Fitting an antibody to the charged and aromatic surface of a DUF2931 protein

A surface that mixes tyrosine rings with lysines and carboxylates poses an awkward chemical problem. The rings offer nonpolar area to cover, but their charged neighbours are costly to take out of water unless they find partners. We study such a site on a DUF2931 family protein from an unclassified Bermanella, with an antibody Fv as the binder.

Target sequence: MVQKLKQLFLSALLLNLLGCATTIDYMVVGTGTHRDNKVHAGIIEFDNKWTAIGGIMTCCWEWATGTQGIYDTPPPKSVYVKWYDYEPGIYYEATLSLSENLYELATNIPPYHRGVEEVKSHPYLIIGFGENGEVVVWISNSARDGNKTGRVLHEVGRAQAKVVEKDTPRS

Starting binder: VH: DVQLQESGPSLVKPSQTLSLTCSVTGDSSRFIFWSWIRKFPGNRLEYMGYVFYDGGTYYNPSLKSRISITRDTSKNQYYLDLNSVTTEDTATYYCANGQGEYWGQGTLVTVSA VL: DIVLTQSPATLSVTPGNSVSLSCRASQSVKKFLHWYQQKSHESPRLLIKFSSKSVSGIPSRFSGSGSGTDFTLSINSVETEDFGMYFCQQDWSLPYTFGGGTKLEIK

Co-folded model of the target and the binder:
Amino acid sequence: MVQKLKQLFLSALLLNLLGCATTIDYMVVGTGTHRDNKVHAGIIEFDNKWTAIGGIMTCCWEWATGTQGIYDTPPPKSVYVKWYDYEPGIYYEATLSLSENLYELATNIPPYHRGVEEVKSHPYLIIGFGENGEVVVWISNSARDGNKTGRVLHEVGRAQAKVVEKDTPRS
Amino acid sequence: DVQLQESGPSLVKPSQTLSLTCSVTGDSSRFIFWSWIRKFPGNRLEYMGYVFYDGGTYYNPSLKSRISITRDTSKNQYYLDLNSVTTEDTATYYCANGQGEYWGQGTLVTVSA
Amino acid sequence: DIVLTQSPATLSVTPGNSVSLSCRASQSVKKFLHWYQQKSHESPRLLIKFSSKSVSGIPSRFSGSGSGTDFTLSINSVETEDFGMYFCQQDWSLPYTFGGGTKLEIK
């Protein structure tokens, strides 16, 4: 009886360890563009599996606006983006490979400080839609700068997008 | 070489639904969103709403829940439905691409008993 | 809603002279202000986009300036084909809005 229970417990523990693939417990996804720019991000798709909310944005570079929380996600390896830059009137698309160290960066997020207050942080995955088809992805310990010290911002992907010549569905 | 053309009834009775079609010819793959605009008697222009390539829509709050803008990408057509019309909806209706580079010819719709 | 106020309501000009048309926004629209021409029984025609950017196929005598709340459309050496209505339009903030228009007519 006791020996069988120990075997069952060890087997259950090993199955749990094998089922615990590398995942990020909680991560915030957000987007931004340069101040006084206007962008509509129509598609943000990670690993051809799941999507994040895009929409219209008018601020800010290196900031996460329009954020959403993601639980228990494998570290994303790629993101496909499609967006409209209003001023040039150009529709862009890109697929970015994300850095292999993304998991390490996201799971070792340091706190930041607001005055003397230490703020326990979550990883922020930030997608920046830049000028002339530039798109950048960062991991950060905060949604934005301002009134804080110890903000970190690590680039984990960068691409120069191509102009969409025909609206081709991604599959 | 892109052309837009509105079609639909020129006369609609009060309380009915006004339904218009925007037909697009030529290569419209660069168009990201499509707008409906109307011009009232007296030269007042009103932006009615748009549909974006991802299916997202925006409707002018002045039209409340009376408006619907939809699309059929296989036919390259974009639709305006305006419910419960009154004589105040008498106007020339235009479709345009989102940047306003291409406009249809416009269609006058009269709402009269 | 951002109100666009155009002045003057009517502008009489002799062909060959230059004119300026004003559009004032009730709030900043940054550079997201566009100019259209509309002649009788025609569709609007985009003349200037983003305050000052040229549009392909539009004569160079049309130019625009301004940002924020105060915008100007300039027509250098008006031609007889230029008479008609002129509208400004903003697409910075929803709902997108048009000005009331300026009628350009022969003096």

All structures and binding outcomes here are computational estimates, and none has been measured. Numbering runs sequentially along each chain, without an antibody numbering scheme. Binder residues carry the prefix VH or VL, and unprefixed residues belong to the target.

At the start, VH meets the strand residues H40, K82, Y84 and Y91 and the loop residues Y86, E165 and K166, while VL meets loops around D36, K38 and E87. Each step modifies the best design so far, called the reference, and is compared with it.

In step 1, incorporating VH I32V + VH Y53E is predicted to boost affinity. In CDR-H1, the smaller VH V32 still lies against Y84 and Y91 and now also meets K166. In CDR-H2, VH Y53 packs against K82, whereas glutamate forms a salt bridge with it and keeps the hydrogen bond to Y91. That charge pairing plausibly outweighs repulsion from nearby D167, although the substitutions cannot be credited separately. Both enter the reference.

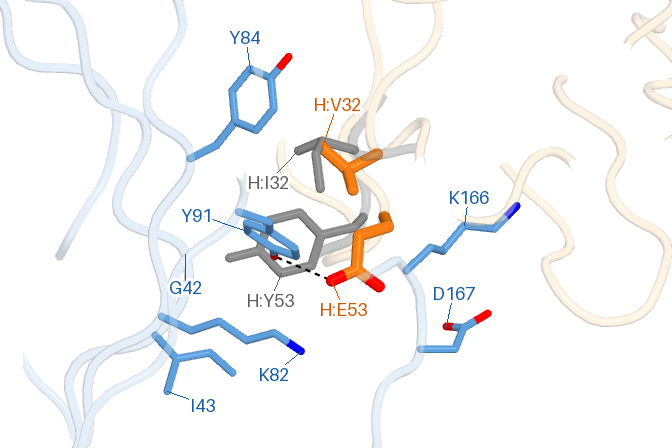
VH I32V + VH Y53E near K82, Y84, Y91 and K166, with old side chains gray, new ones orange and target residues blue. These views use one predicted model apiece and draw its polar contacts as dashes; the discussion ignores those that don't recur across predictions.

If VH S28I is introduced in step 2, predicted binding stays about the same. This CDR-H1 serine hydrogen-bonds to K166, which isoleucine only grazes, so the bond seems to be worth little. The reference stands.

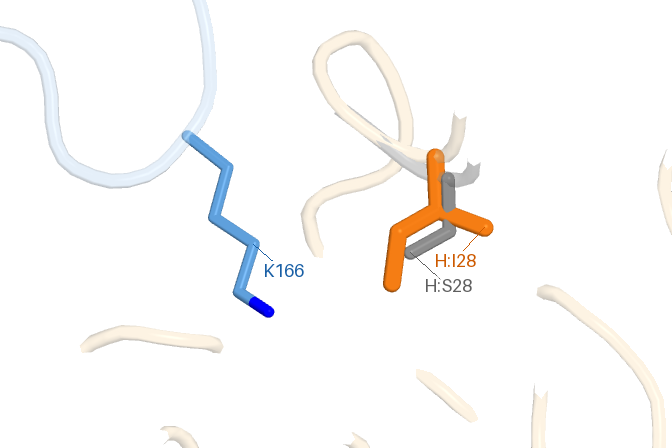
VH S28I beside K166.

Following VH F33D + VH F52L in step 3, the binder is predicted to bind much more weakly. VH F33 covers Y84 and Y86, and VH F52, in CDR-H2, covers H40 and Y84. In a shifted pose, the aspartate hydrogen-bonds to Y86 and the leucine rests on I56. Neither reaches Y84, suggesting that the lost ring packing matters.

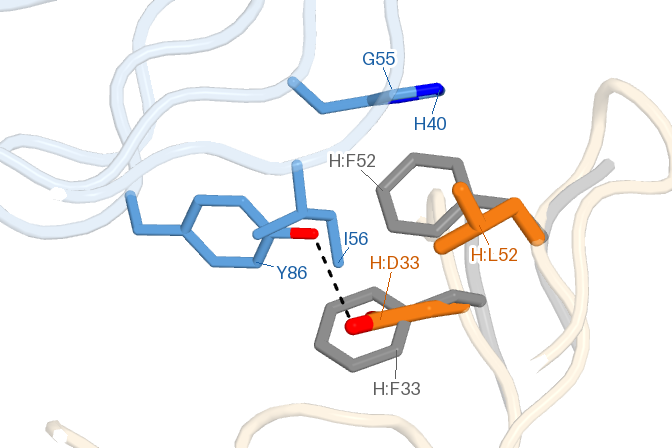
VH F33D + VH F52L with H40, I56 and Y86, the old binder overlaid on the new pose.

If we introduce VH Q99V + VL F50N in step 4, we see far looser predicted binding, and no reliable pose. In the reference, VH Q99 of CDR-H3 hydrogen-bonds to Y84 and the Y86 backbone, which a valine side chain cannot do. Asparagine also removes the CDR-L2 ring that lies against E87. Either loss could be responsible.

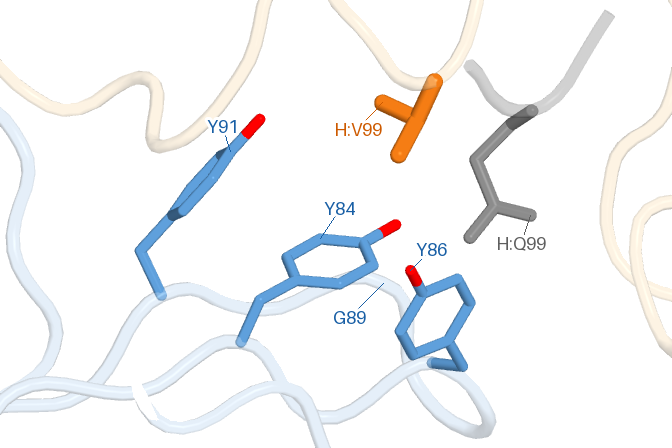
VH Q99V near Y84, Y86 and Y91.

With the reference as baseline, step 5, VH Y58W + VL W92Y, sharply lowers predicted affinity and leaves the pose uncertain. VH Y58 in CDR-H2 has no stable target contact, but VL W92 in CDR-L3 spreads over D36, N37 and T58. Tyrosine may be too small to cover that loop surface, or the added VH tryptophan may be disruptive.

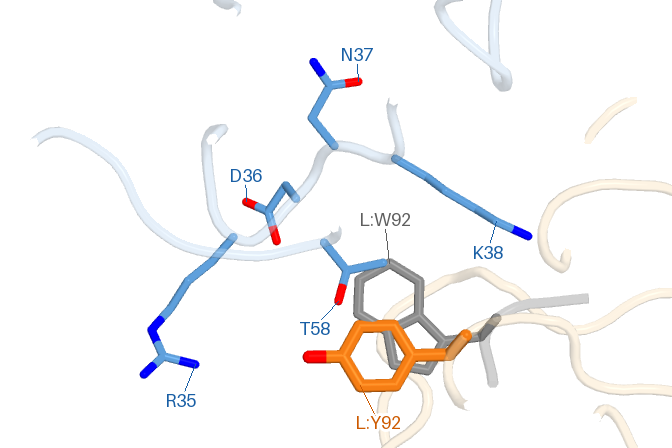
VL W92Y near D36, N37, K38 and T58.

If the binder takes on VH V32L + VH Y58K in step 6, its modelled engagement is severely impaired, with no dependable pose. VH V32 sits among Y84, Y91 and K166, where leucine, branching farther from the backbone, may fit poorly. The new lysine could also contribute.

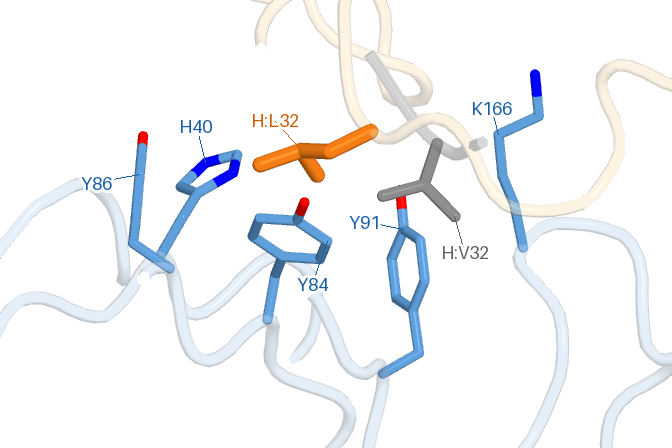
VH V32L near Y84, Y91 and K166.

Incorporating VH E53D + VL F32L in step 7 is predicted to reduce affinity greatly. Aspartate keeps the charge but is a methylene shorter, perhaps too short for K82, while leucine removes the CDR-L1 ring lying against K38. Without a trustworthy pose, both explanations remain conjecture.

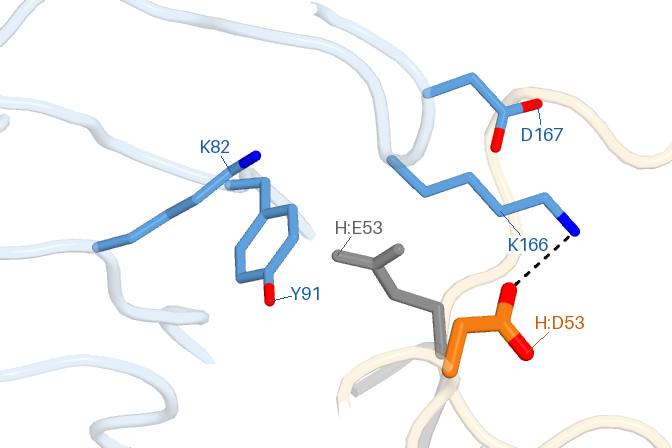
VH E53D near K82, Y91, K166 and D167.

If VH F52Y + VL Y96Q is introduced in step 8, predicted binding weakens drastically and the binder cannot be placed with confidence. A hydroxyl is added to the ring beside H40 and Y84, and CDR-L3 loses the tyrosine that hydrogen-bonds to K38. Glutamine can accept hydrogen bonds too, but may lack the reach.

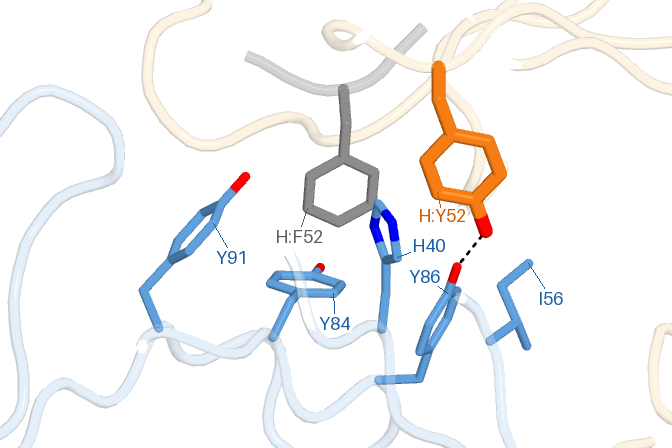
VH F52Y near H40, I56 and Y84.

Following VH S29I + VH Y58R in step 9, the modelled binder holds the target more weakly. VH S29 in CDR-H1 hydrogen-bonds to E165 and, backbone to backbone, to K166. Isoleucine makes no lasting contact, and the arginine merely brushes H40, G55 and I56. VH F33 also leaves Y84, so the cost may extend beyond the substituted positions.

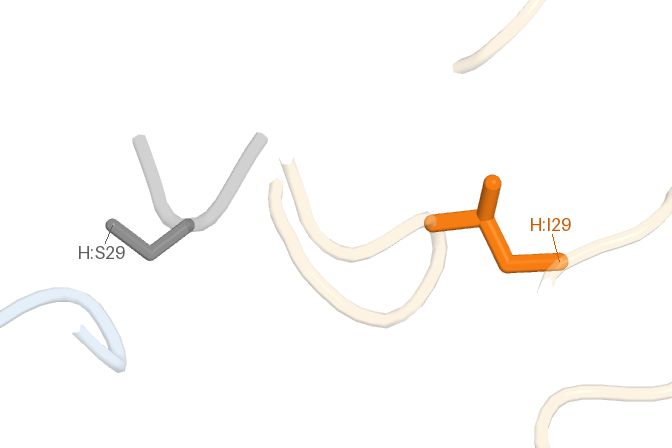
VH S29I, with the old binder overlaid on the new pose and no target residue near enough to draw.

If we introduce VH D54E + VL F50D in step 10, predicted binding is much looser, and no convincing pose emerges. Lengthening VH D54 in CDR-H2 could disturb its hydrogen bond to H40. The VL substitution puts a carboxylate where a ring meets E87, inviting repulsion between like charges.

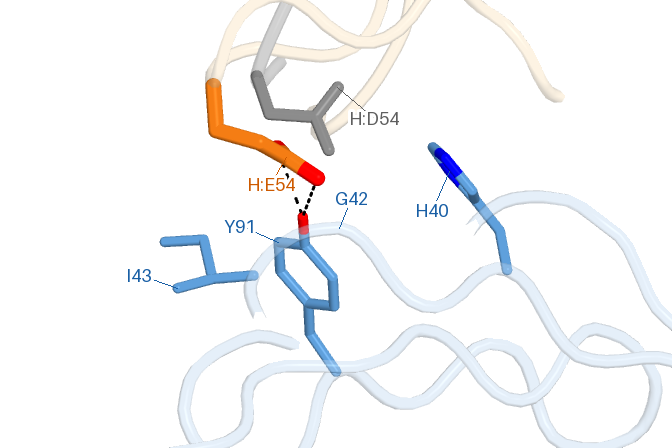
VH D54E near H40, G42, I43 and Y91.

Against the reference, step 11, VH V32I + VH F33Q, lowers predicted affinity. The restored isoleucine touches the same residues as valine. Glutamine hydrogen-bonds to Y86 but gives up the packing on Y84 and Y86, which makes the missing ring the likelier cause.

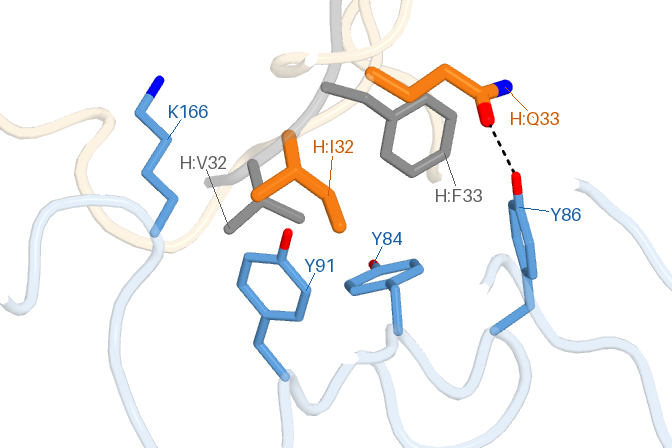
VH V32I + VH F33Q with Y84, Y86, Y91 and K166.

If the binder takes on VH S29T + VH F52S in step 12, its engagement is expected to be impaired. The pose moves, and VH T29 bonds through backbone with K82 instead of holding E165 and K166. VH S52 hydrogen-bonds to H40, but it, VH V32 and VH F33 all lose their packing on Y84. The new polar contacts apparently do not compensate.

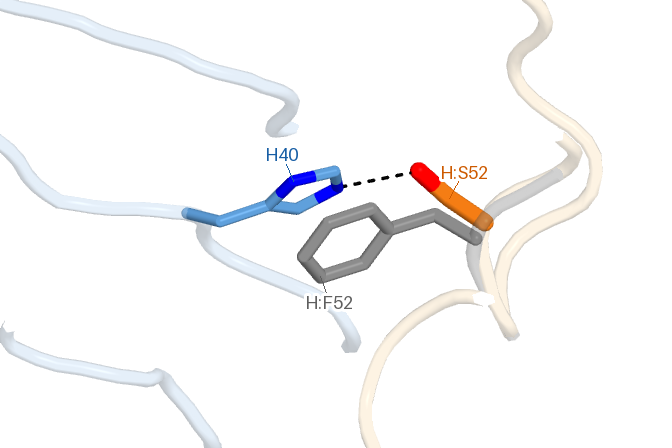
VH F52S beside H40, with the old binder overlaid on the new pose.

In step 13, incorporating VH F31L + VH F33Y is predicted to raise affinity. VH position 31 only skims K166 with either side chain, and VH Y33 preserves the ring packing on Y84 and Y86. Nearby, VH R30 gains a salt bridge with E165 as VH S29 loses its side of that contact, and VH D54 replaces VH E53 in bonding to Y91. The gain may be indirect, since the substituted residues' own contacts do not explain it. Both are carried forward.

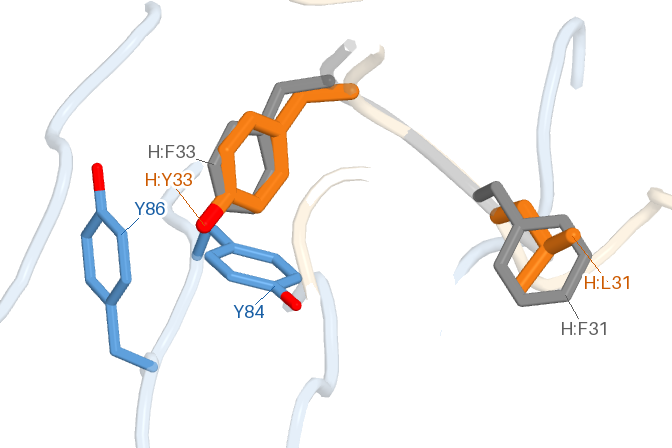
VH F31L + VH F33Y with Y84 and Y86.

If VH D54T is introduced in step 14, predicted binding improves. The aspartate hydrogen-bonds to H40 and Y91, whereas threonine packs against I43. VH Y50 now meets I56, VH E53 regains its salt bridge with K82, and VH S29 again bonds to E165. A small, neutral side chain with a methyl group plausibly suits this partly nonpolar strand better than a carboxylate. This design becomes the reference.

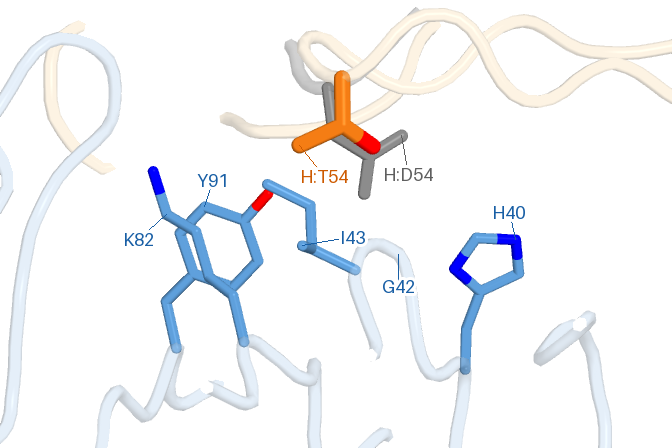
VH D54T near H40, G42, I43 and Y91.

Following VH Y33M + VH W34Y in step 15, the binder is predicted to bind far more weakly. Methionine keeps Y84 but loses Y86, and the VH E53 bond to Y91 disappears. VH position 34 hardly reaches K166 before or after, so any harm from replacing its tryptophan probably comes through the support of CDR-H1.

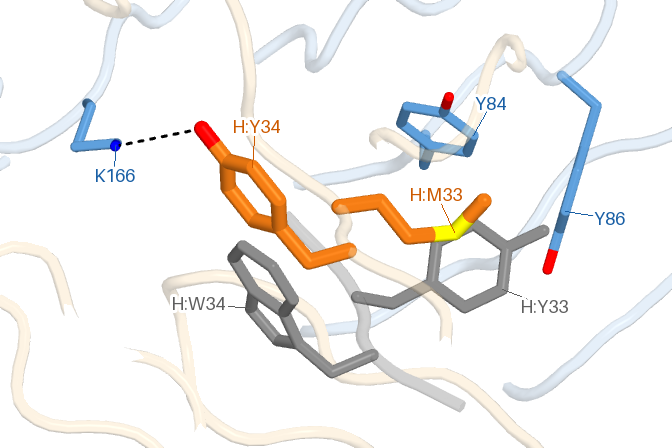
VH Y33M + VH W34Y with Y84, Y86 and K166.

If we introduce VH E53D + VL F32M in step 16, we see much looser predicted binding. The aspartate pairs with K166 and abandons K82 and Y91, consistent with insufficient reach. Methionine retains K38 and adds Y86, but VL K31 loses its salt bridge with E87. As in step 7, VL F32 changes too, so aspartate cannot take the blame alone.

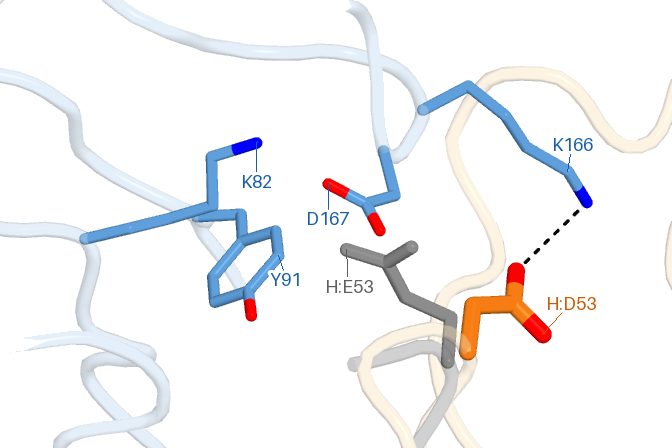
VH E53D near K82, Y91, K166 and D167.

With the reference as baseline, step 17, VH Y33L, lowers predicted affinity. Leucine touches Y86 but not Y84, and the VH E53 salt bridge with K82 is lost. This single substitution supports the inference that a ring is needed here to span both target tyrosines.

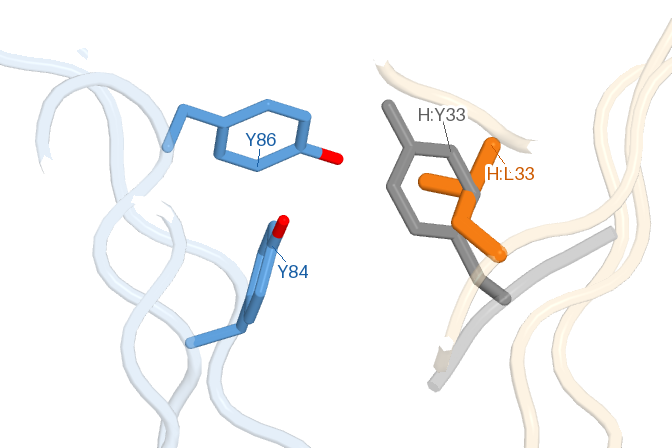
VH Y33L with Y84 and Y86.

The best design is that of step 14, carrying VH F31L + VH I32V + VH F33Y + VH Y53E + VH D54T with VL unchanged. It has a confidently modelled interface and is predicted to bind far better than the start.

Final binder: VH: DVQLQESGPSLVKPSQTLSLTCSVTGDSSRLVYWSWIRKFPGNRLEYMGYVFETGGTYYNPSLKSRISITRDTSKNQYYLDLNSVTTEDTATYYCANGQGEYWGQGTLVTVSA VL: DIVLTQSPATLSVTPGNSVSLSCRASQSVKKFLHWYQQKSHESPRLLIKFSSKSVSGIPSRFSGSGSGTDFTLSINSVETEDFGMYFCQQDWSLPYTFGGGTKLEIK

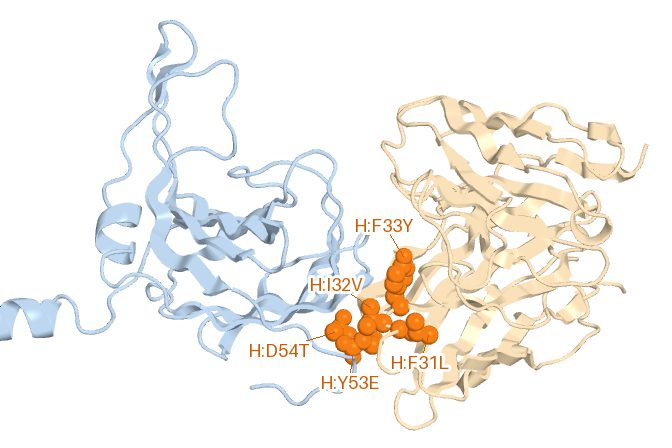
The final complex, with target pale blue, binder pale orange and side chains that differ from the start as orange spheres.

The predictions favor covering Y84 and its neighbours with an aromatic ring at VH 33, phenylalanine at VH 52 and a compact valine at VH 32. Around that core they favor glutamate at VH 53 for K82 and Y91, threonine at VH 54 for I43, and retaining VH S29 and VH R30 for the E165 loop and VH Q99 for Y84 and Y86. VH 28 appears tolerant.

On VL, the favored design keeps lysines at 30, 31 and 53 facing D36 and E87, and rings at 32, 50, 92 and 96, though none of these is tested alone. The predictions argue most clearly against removing the ring at VH 33. More tentatively, they argue against trading ring packing for polar contacts, shortening VH E53, or placing an acid beside E87.